# Nanobody mutations at a mixed hydrophobic and charged site on LPXK

The site studied on the probable mitochondrial tetraacyldisaccharide 4'-kinase (LPXK) of Arabidopsis thaliana poses a problem of mixed chemistry. Its helices, strands and loops place nonpolar side chains beside charged ones, so a binder must cover the former without leaving the latter short of water or polar partners. All structures were computed, and each effect on binding was judged from a predicted interface rather than measured.

Target sequence: IASSLYGVALQIRRSLYRYSLLQKHRLPVPVISVGNLSWGGNGKTPMVEYISQFLVDSGLTPLILTRGYAGGDEVKMLERHLRGGPVKIGVGANRAATAALFLDKYGCVDSSSLRSFFDLHERAQVWTISEKIGCIILDDGMQHWSLSRDLEIVMLNGLNPWGNGHLMPHGPLREPLLALERADVAVVHHVDLITKQSLRDIENMIQGFKKSIPIFYSKMVPKYLFDVKNARSHVALEALRCASVLCVSAIGSADAFVKSIEMTGAHYVDRLDFSDHHLFEAEDVETMSRRAKGLEHKSNCKPIIVVTEKDYDRDPEILKCLDSYTVLVLCSELQITPILETDVDSFNYTLMKALAAKFYVSS

Starting nanobody (VHH, 124 residues): QVQLVESGGGVVQPGRSLRLSCAASGFTFSMQAMAWYRQAPGKQRELVAFISTGGDMTNYADSVKGRFTISRDNSKNTMYLQMNSLKPEDTAVYYCARVKAYETSGKHRVFDYWGQGTQVTVSS

Structure prediction before any mutation:
């Protein structure tokens, strides 16, 4: 019943925008929305980071806009990753108003400069010394209809793209699958963890709602670790080779996490899985300590405890209470996975083409 | 209608403690960052403390670091300011404020609603 009422409310909102009873705001810089149809594990935040870094490397300063939900661990992770660079992260309930405030504060790159940038194919690898905003990225932007976007990217969790097929609260869907008609690009995440048949089934479903939509693929690739007691530390993945490792996580994809650690060449891997989104408490730290002592007896060497970035960012301080053990955080990056060798270039080209298009249809 | 109601102010001696409360209504409290401001006689309002939506990011004015603690209880729609080791220069009207937008760097914060204020007086 509640899901049906939610579906009706969504339909009313859609009609209000379709018939211009609610207005969309247009912004003076390109707008990319990165969103999803369901909660959990779809690679949205890593994609926002990927696009942000790509824009910085191309010479534009991005402004990321997010609503900042309670808990905020994805915003904390994003801020931690982007700290010290030129990217701005704005938090506010009304994203159009937030955009206006930060564009007023920092300025925006003018239309002629943006046209020149896109016309010249950004060959210069221009340094990003200007604080002027060149592009806006809407984090979790698909359900935020009041702001016009130039590119709608929809992230799908390859492991569970549709959930049970029902809207919240009965199921995990935030919108009906028909909402895929609004997407300009679909990205299937975790493609390294699903079968080819599952991938084809997902593609067929997407194309059933929008035949010609470009579909790209992504995965998370481990890169390094850091010590919870020194977040600036950089530990190579090779430090886990031949080690005894206790994997601790409270995420929806614990099997993927453990597999990533096994692939480092660890000699013995044990795991302690908590429910998704579990906030660690002192009792949990005791459990981790007891499990590590058990592994130490079995392996005759002191184990390394490894956690995910998401678990670290939920409460960085609680894990420091594990004084007797080295506790490392596994840091991964999103990679566009080539199914064809040109897929990475094609994705980046699609981003640039969509941003450039804002300036060629401006009348 | 957005309402922010401060309470817990009063007159105290230097070195003592007070706890201020801000009861919020008329909006989804758990989705808004909040702050405490104060205004001493003859001075402009100054930020005292900031707290993010979930309470996981906090920020303090240099003059109060280590003495004041901001917290929130989203289940009760209430924000708190624990003020320890109070000094005469802490004497001010303290305002609860709702954050309209902020930058995670802390370089920019914009406020849209203010409470009526509660007086805190620290005198020997």
């Amino acid at each position: 019943i509640a899901s049906s009422l939610y579906g009706v409310a969504l339909q009313i909102r859609r009609s209000l925008y379709r018939y211009s009873l609610l207005q969309k705001h247009r912004l003076p810089v390109p707008v990319i929305s990165v969103g999803n149809l369901s909660w959990g594990g779809n690679g949205k935040t890593p994609m926002v980071e990927y696009i942000s870094q790509f824009l910085v490397d191309s010479g534009l300063t991005p402004l990321i806009l997010t609503r900042g939900y309670a808990g905020g661990d994805e915003v904390k992770m994003l801020e931690r990753h982007l700290r010290g660079g030129p990217v701005k992260i704005g938090v506010g309930a009304n994203r159009a108003a937030t955009a206006a405030l930060f564009l007023d504060k920092y300025g925006c790159v003018d239309s002629s400069s943006l046209r020149s940038f896109f016309d010249l194919h950004e060959r210069a690898q221009v340094w990003t010394i200007s604080e002027k905003i060149g592009c806006i990225i809407l984090d979790d932007g698909m359900q935020h209809w009041s702001l016009s976007r130039d590119l709608e990217i929809v992230m799908l969790n390859g492991l569970n793209p549709w959930g049970n097929g029902h809207l919240m609260p009965h199921g995990p869907l935030r919108e009906p699958l028909l909402a895929l008609e609004r997407a300009d690009v679909a990205v299937v995440h975790h493609v390294d963890l699903i079968t080819k048949q599952s991938l084809r089934d997902i593609e067929n479903m997407i194309q059933g709602f929008k035949k010609s939509i470009p579909i790209f693929y992504s995965k998370m690739v481990p890169k390094y670790l850091f010590d919870v007691k020194n977040a600036r530390s950089h530990v190579a993945l090779e430090a886990l080779r031949c080690a005894s490792v206790l994997c601790v996580s409270a995420i929806g994809s614990a099997d993927a996490f453990v597999k990533s650690i096994e692939m480092t060449g660890a000699h013995y891997v044990d795991r302690l899985d908590f429910s998704d989104h579990h906030l660690f408490e002192a009792e949990d730290v005791e459990t981790m300590s007891r499990r590590a002592k058990g592994l130490e007896h079995k392996s005759n060497c002191k184990p390394i405890i490894v956690v995910t970035e998401k678990d670290y960012d939920r409460d960085p301080e609680i894990l420091k209470c594990l004084d007797s053990y080295t506790v490392l955080v596994l840091c991964s990056e999103l990679q566009i996975t080539p199914i064809l060798e040109t897929d990475v270039d094609s994705f980046n080209y699609t981003l640039m083409k969509a941003l450039a298009a804002k300036f060629y249809v401006s009348s | 209608q957005v309402q922010l109601v401060e309470s817990g102010g009063g007159v105290v001696q230097p070195g003592r403690s007070l706890r201020l409360s801000c009861a919020a209504s008329g909006f989804t409290f758990s989705m808004q960052a909040m702050a405490w401001y104060r205004q001493a006689p003859g001075k402009q309002r100054e930020l005292v403390a900031f707290i993010s939506t979930g309470g996981d990011m906090t920020n303090y004015a240099d003059s109060v670091k280590g003495r004041f603690t901001i917290s929130r209880d989203n289940s009760k729609n209430t924000m708190y300011l624990q003020m320890n080791s109070l000094k005469p220069e802490d004497t001010a009207v303290y305002y609860c404020a709702r954050v309209k937008a902020y930058e995670t760097s802390g370089k920019h914060r914009v406020f849209d609603y203010w409470g009526q204020g509660t007086q805190v007086t620290v005198s020997s």

Residues are numbered sequentially along each chain, without an antibody scheme. Each mutant was built from and compared with the current lead, initially the starting design. Mutations always refer to the binder.

## Y102M/E103V

In CDR3, Y102 lay against target V91 and shared a backbone hydrogen bond with it, while E103 contacted target F102 and Y106 and hydrogen-bonded to the latter. Replacing them with methionine and valine was predicted to be deleterious. The mutant could not be placed reliably on the target. Loss of the ring, the carboxylate or both may have been responsible.

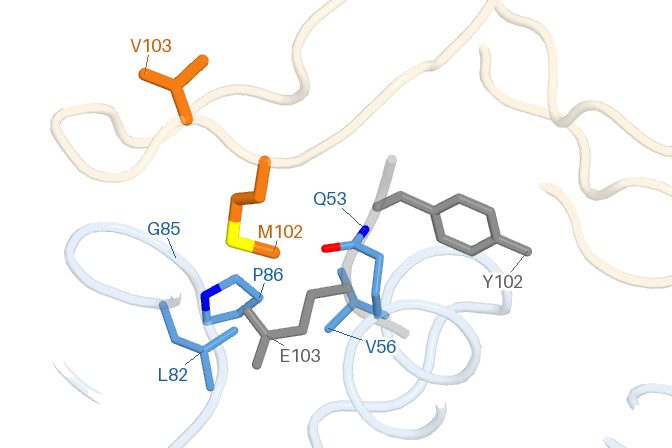
Y102M/E103V near target Q53, V56 and L82, with the earlier binder overlaid on the new pose (old side chains gray, new ones orange, target residues blue). Each close-up shows one of several predicted models, with close polar atoms joined by dashes; some don't hold up in repeat predictions, and the text doesn't count them.

## Y102F/K107E

This mutant removed the hydroxyl from Y102, the partner of target V91, and reversed the charge of K107, whose backbone hydrogen-bonded to target K105. It was predicted to bind worse, and its position on the target was uncertain. The effects of the two mutations could not be separated.

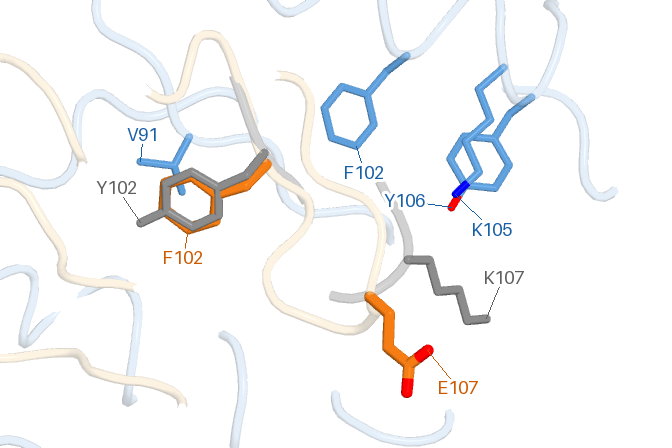
Y102F/K107E with target V91, F102, K105 and Y106.

## Y102L

Here the tyrosine against target V91 was changed alone, to leucine. The mutation was expected to reduce affinity, so the starting design remained the current lead. No dependable binding mode emerged. Because leucine keeps the backbone groups and is hydrophobic, the result suggested that the size or flat shape of the side chain also mattered.

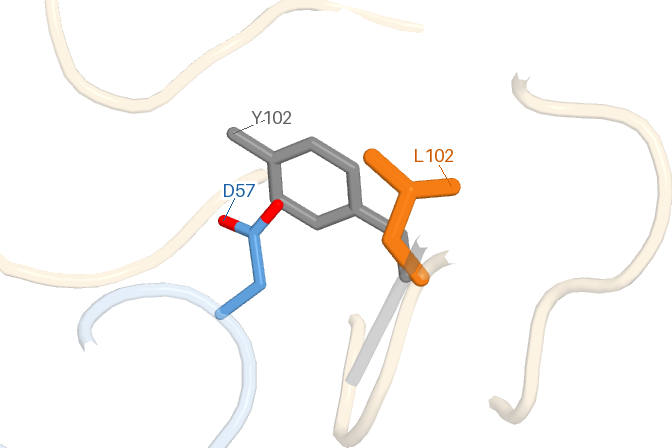
Y102L and target D57, with the earlier binder superimposed on the new pose.

## Q32Y/Y102W

Q32 in CDR1, which only grazed target A93, became tyrosine, and Y102 beside target V91 became tryptophan. The pair was predicted to be beneficial, and this mutant became the current lead. Y32 rested on A93, W102 preserved both the packing and the backbone hydrogen bond with V91, and binder M57 gained contact with target K76. Larger aromatic faces probably covered the small nonpolar side chains more fully, although neither mutation was tested alone.

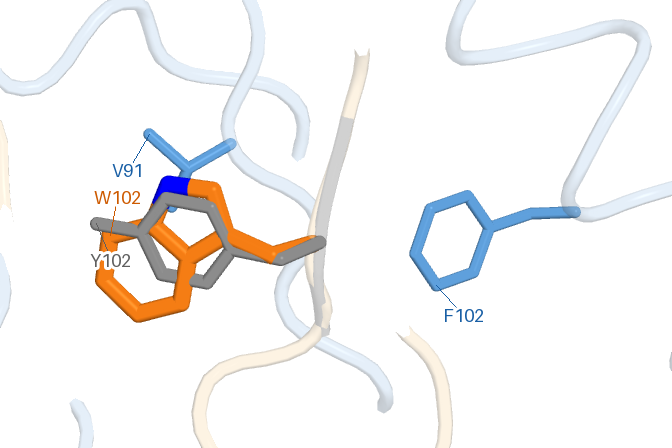
Y102W with target V91 and F102.

## V110W

V110 in CDR3, which sat against target L101, was enlarged to tryptophan. The mutant was predicted to bind far worse and was discarded. It had no well-defined pose, possibly because an indole could not fit where the compact valine met the target helix.

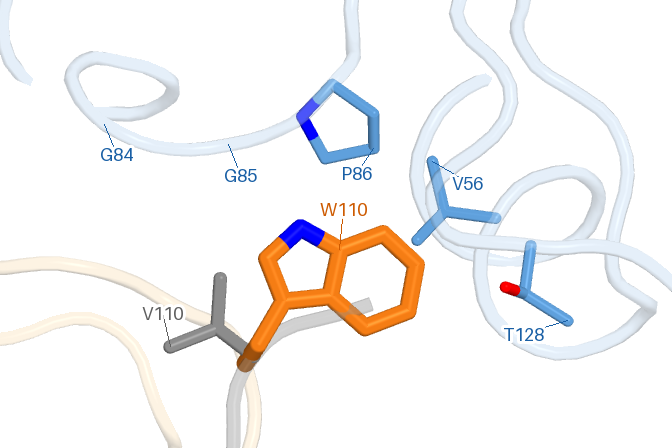
V110W near target V56, P86 and T128, with the earlier binder overlaid on the new pose.

## T104N

T104 touched target E79 and I89, and its backbone paired with that of I89. Asparagine at this position was expected to reduce affinity sharply, and threonine was retained. The complex could not be modelled with confidence. Beta-branched threonine favors an extended backbone more than asparagine does, so the mutation may have disturbed pairing with the target strand.

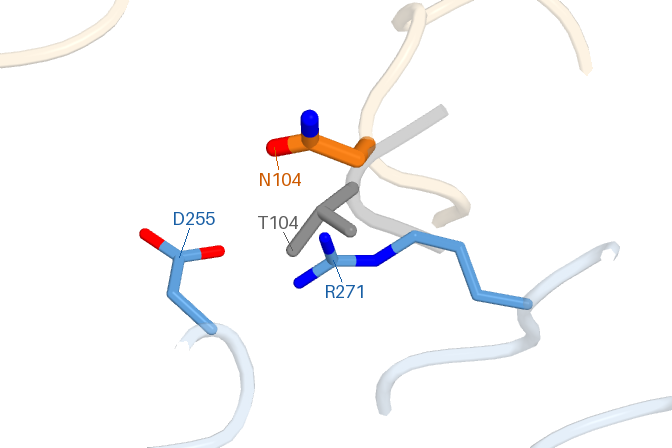
T104N near target D255 and R271, with the earlier binder superimposed on the new pose.

## T53E

T53 in CDR2, which hydrogen-bonded to the backbone of target G68, was replaced by glutamate. This change was expected to enhance affinity greatly and was carried into the current lead. E53 gave up the hydrogen bond and lay against target G68 and Y69. The longer side chain may have fitted this loop more closely, and its charge may have suited nearby target R67, although no salt bridge was seen.

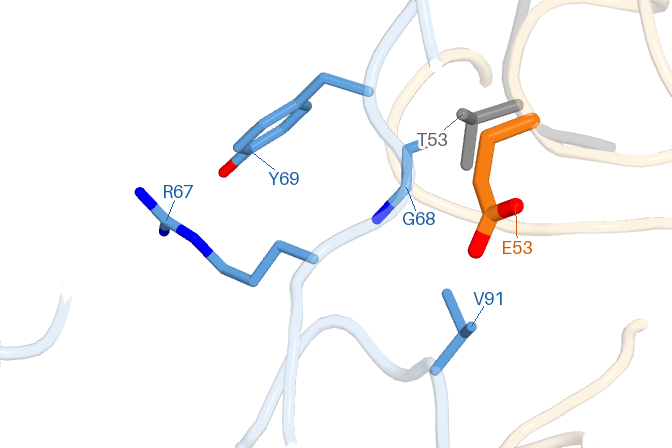
T53E with target R67, G68, Y69 and V91.

## A101Q/E103L/T104V

Three CDR3 residues changed together: A101, which touched target T98; E103, which engaged target F102 and Y106; and T104, which met target E79 and I89. The combination was predicted to be strongly deleterious and was dropped. No reliable pose was obtained. Added bulk at position 101 and lost side-chain hydrogen bonding at 103 and 104 were all plausible causes.

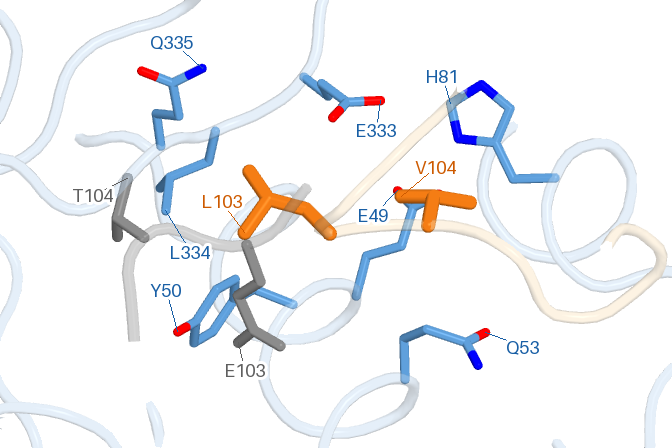
E103L/T104V near target Y50, H81 and L334, with the earlier binder overlaid on the new pose.

## G54F/W102D

G54 in CDR2, in marginal contact with target G68 and A70, became phenylalanine, while W102 on target V91 became aspartate. Predicted binding was far worse, leaving the current lead unchanged. The mutant's placement was uncertain. A small charged group would be a poor partner for valine, but replacing the flexible glycine could also have strained CDR2.

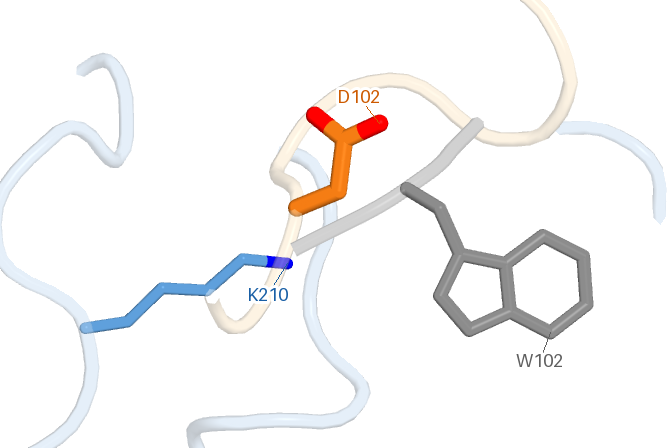
W102D and target K210, with the earlier binder superimposed on the new pose.

## M31F/W102Y

M31 in CDR1, which by now contacted target A93, was changed to phenylalanine, and W102 on target V91 reverted to tyrosine. The pair was predicted to be about neutral and was not adopted. F31 leaned on target R67, and Y102 kept both interactions with V91. Tyrosine and tryptophan thus both appeared acceptable at 102, although opposing effects of the two mutations could have cancelled.

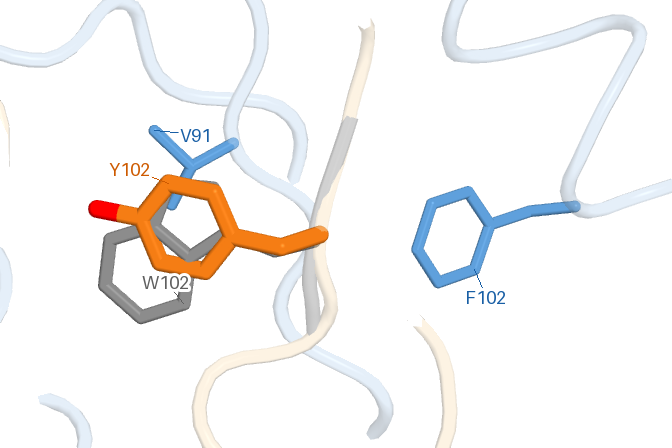
W102Y with target V91 and F102.

## M31E/M57W/H108Y

This mutant altered one residue in each CDR. M31 had touched target A93, M57 target K76, and H108 target F102 and K105. It was predicted to bind far better and became the current lead.

E31 formed a salt bridge with target R67, and W57 spread across target V75, K76 and E79. Y108 retained the histidine's partners while also contacting target L101 and hydrogen-bonding to its backbone. Charge pairing and broader coverage of the helices probably contributed, but the gain could not be assigned to any one mutation.

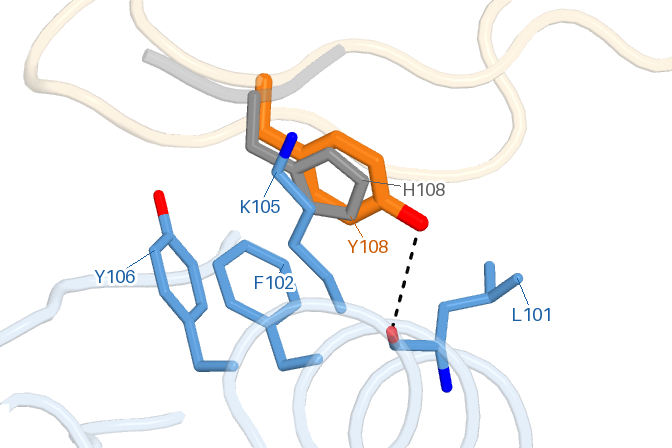
H108Y with target L101, F102, K105 and Y106.

## S30V

S30 in CDR1, which rested against target Y69, became valine. The mutation was expected to leave affinity essentially unchanged, and serine was kept. V30 touched the same tyrosine, as did binder E31 in this mutant. Extra nonpolar surface seemed to offer little here.

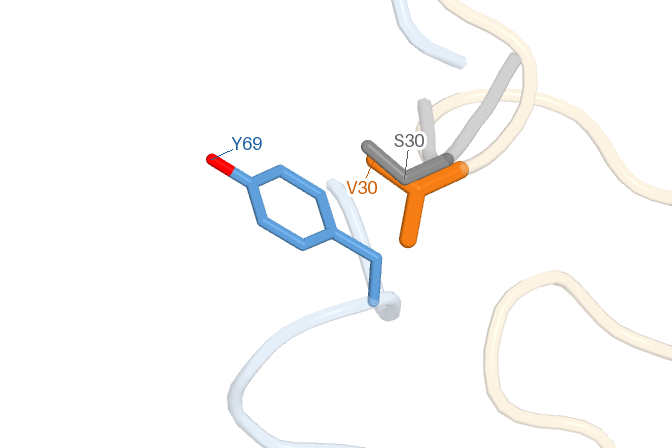
S30V with target Y69.

## Y108L

Leucine replaced Y108, which had contacted target L101, F102 and K105 and hydrogen-bonded to the L101 backbone. A slight reduction in affinity was predicted, so the current lead stood. L108 still reached F102 and K105 but lost both interactions with L101. Elsewhere, the backbone of binder K107 gained a hydrogen bond to K105, and W57 lost contact with target V75. The small penalty suggested that leucine supplied much of the useful packing.

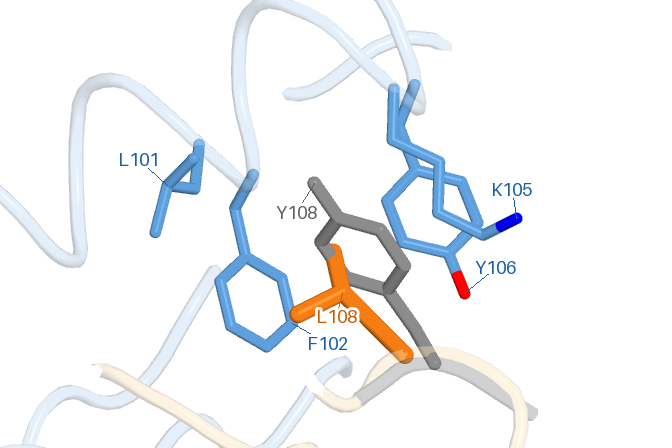
Y108L with target L101, F102, K105 and Y106.

## E31F/A101H/Y108D

Before these mutations, E31 paired with target R67, A101 touched target T98, and Y108 covered target L101, F102 and K105. The mutant was predicted to bind far worse and was rejected.

F31 contacted target Y69 in place of the salt bridge. H101 reached target A97, T98 and L101 and hydrogen-bonded to T98, while D108 and binder E103 formed salt bridges with K105. However, position 108 no longer touched L101 or F102, binder W57 lost target V75, and binder K100 lost target L101. The new polar interactions apparently did not make up for the lost packing and R67 pairing, although no single mutation could be blamed.

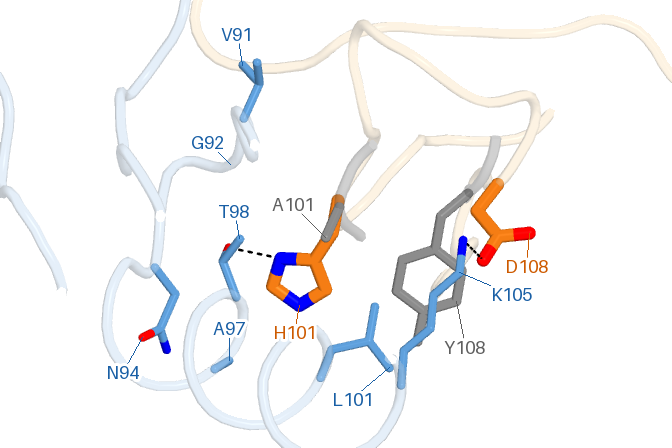
A101H/Y108D with target A97, T98, L101 and K105.

## M31E/Q32Y/T53E/M57W/Y102W/H108Y

The best design overall combined Q32Y/Y102W, T53E and M31E/M57W/H108Y. It had a confidently modelled interface and was predicted to bind far better than the starting nanobody.

Final sequence: QVQLVESGGGVVQPGRSLRLSCAASGFTFSEYAMAWYRQAPGKQRELVAFISEGGDWTNYADSVKGRFTISRDNSKNTMYLQMNSLKPEDTAVYYCARVKAWETSGKYRVFDYWGQGTQVTVSS

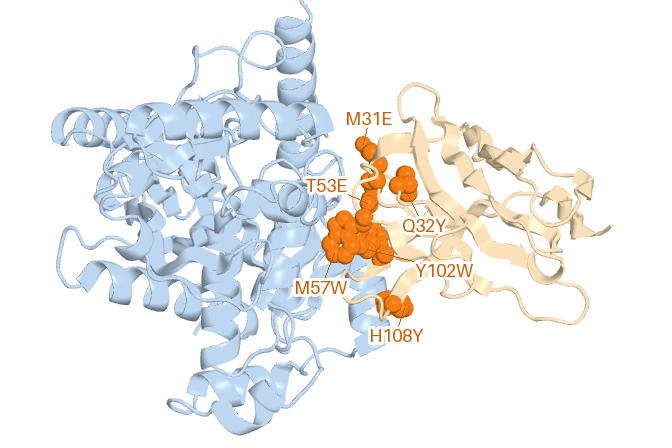
The final complex, with the target pale blue, the binder pale orange and side chains that differ from the start shown as orange spheres.

The predictions favored a CDR3 whose backbone paired with target V91 and I89 through binder positions 102 and 104. Tryptophan or tyrosine suited 102, and threonine suited 104. Against the neighboring target helix, the preferred binder residues were a small A101, a hydrogen-bonding E103, a compact V110 and tyrosine at 108, where leucine was only slightly poorer. Outside CDR3, glutamate at 53 beside the target's R67–Y69 loop had the clearest individual support. E31 facing target R67, Y32 on target A93 and W57 across target V75, K76 and E79 were favored as parts of combinations.

The predictions argued against leucine at 102, asparagine at 104 and tryptophan at 110. With less certainty, because these changes came with others, they also disfavored enlarging A101 or G54, making E103 aliphatic, and placing acidic residues at 102, 107 or 108.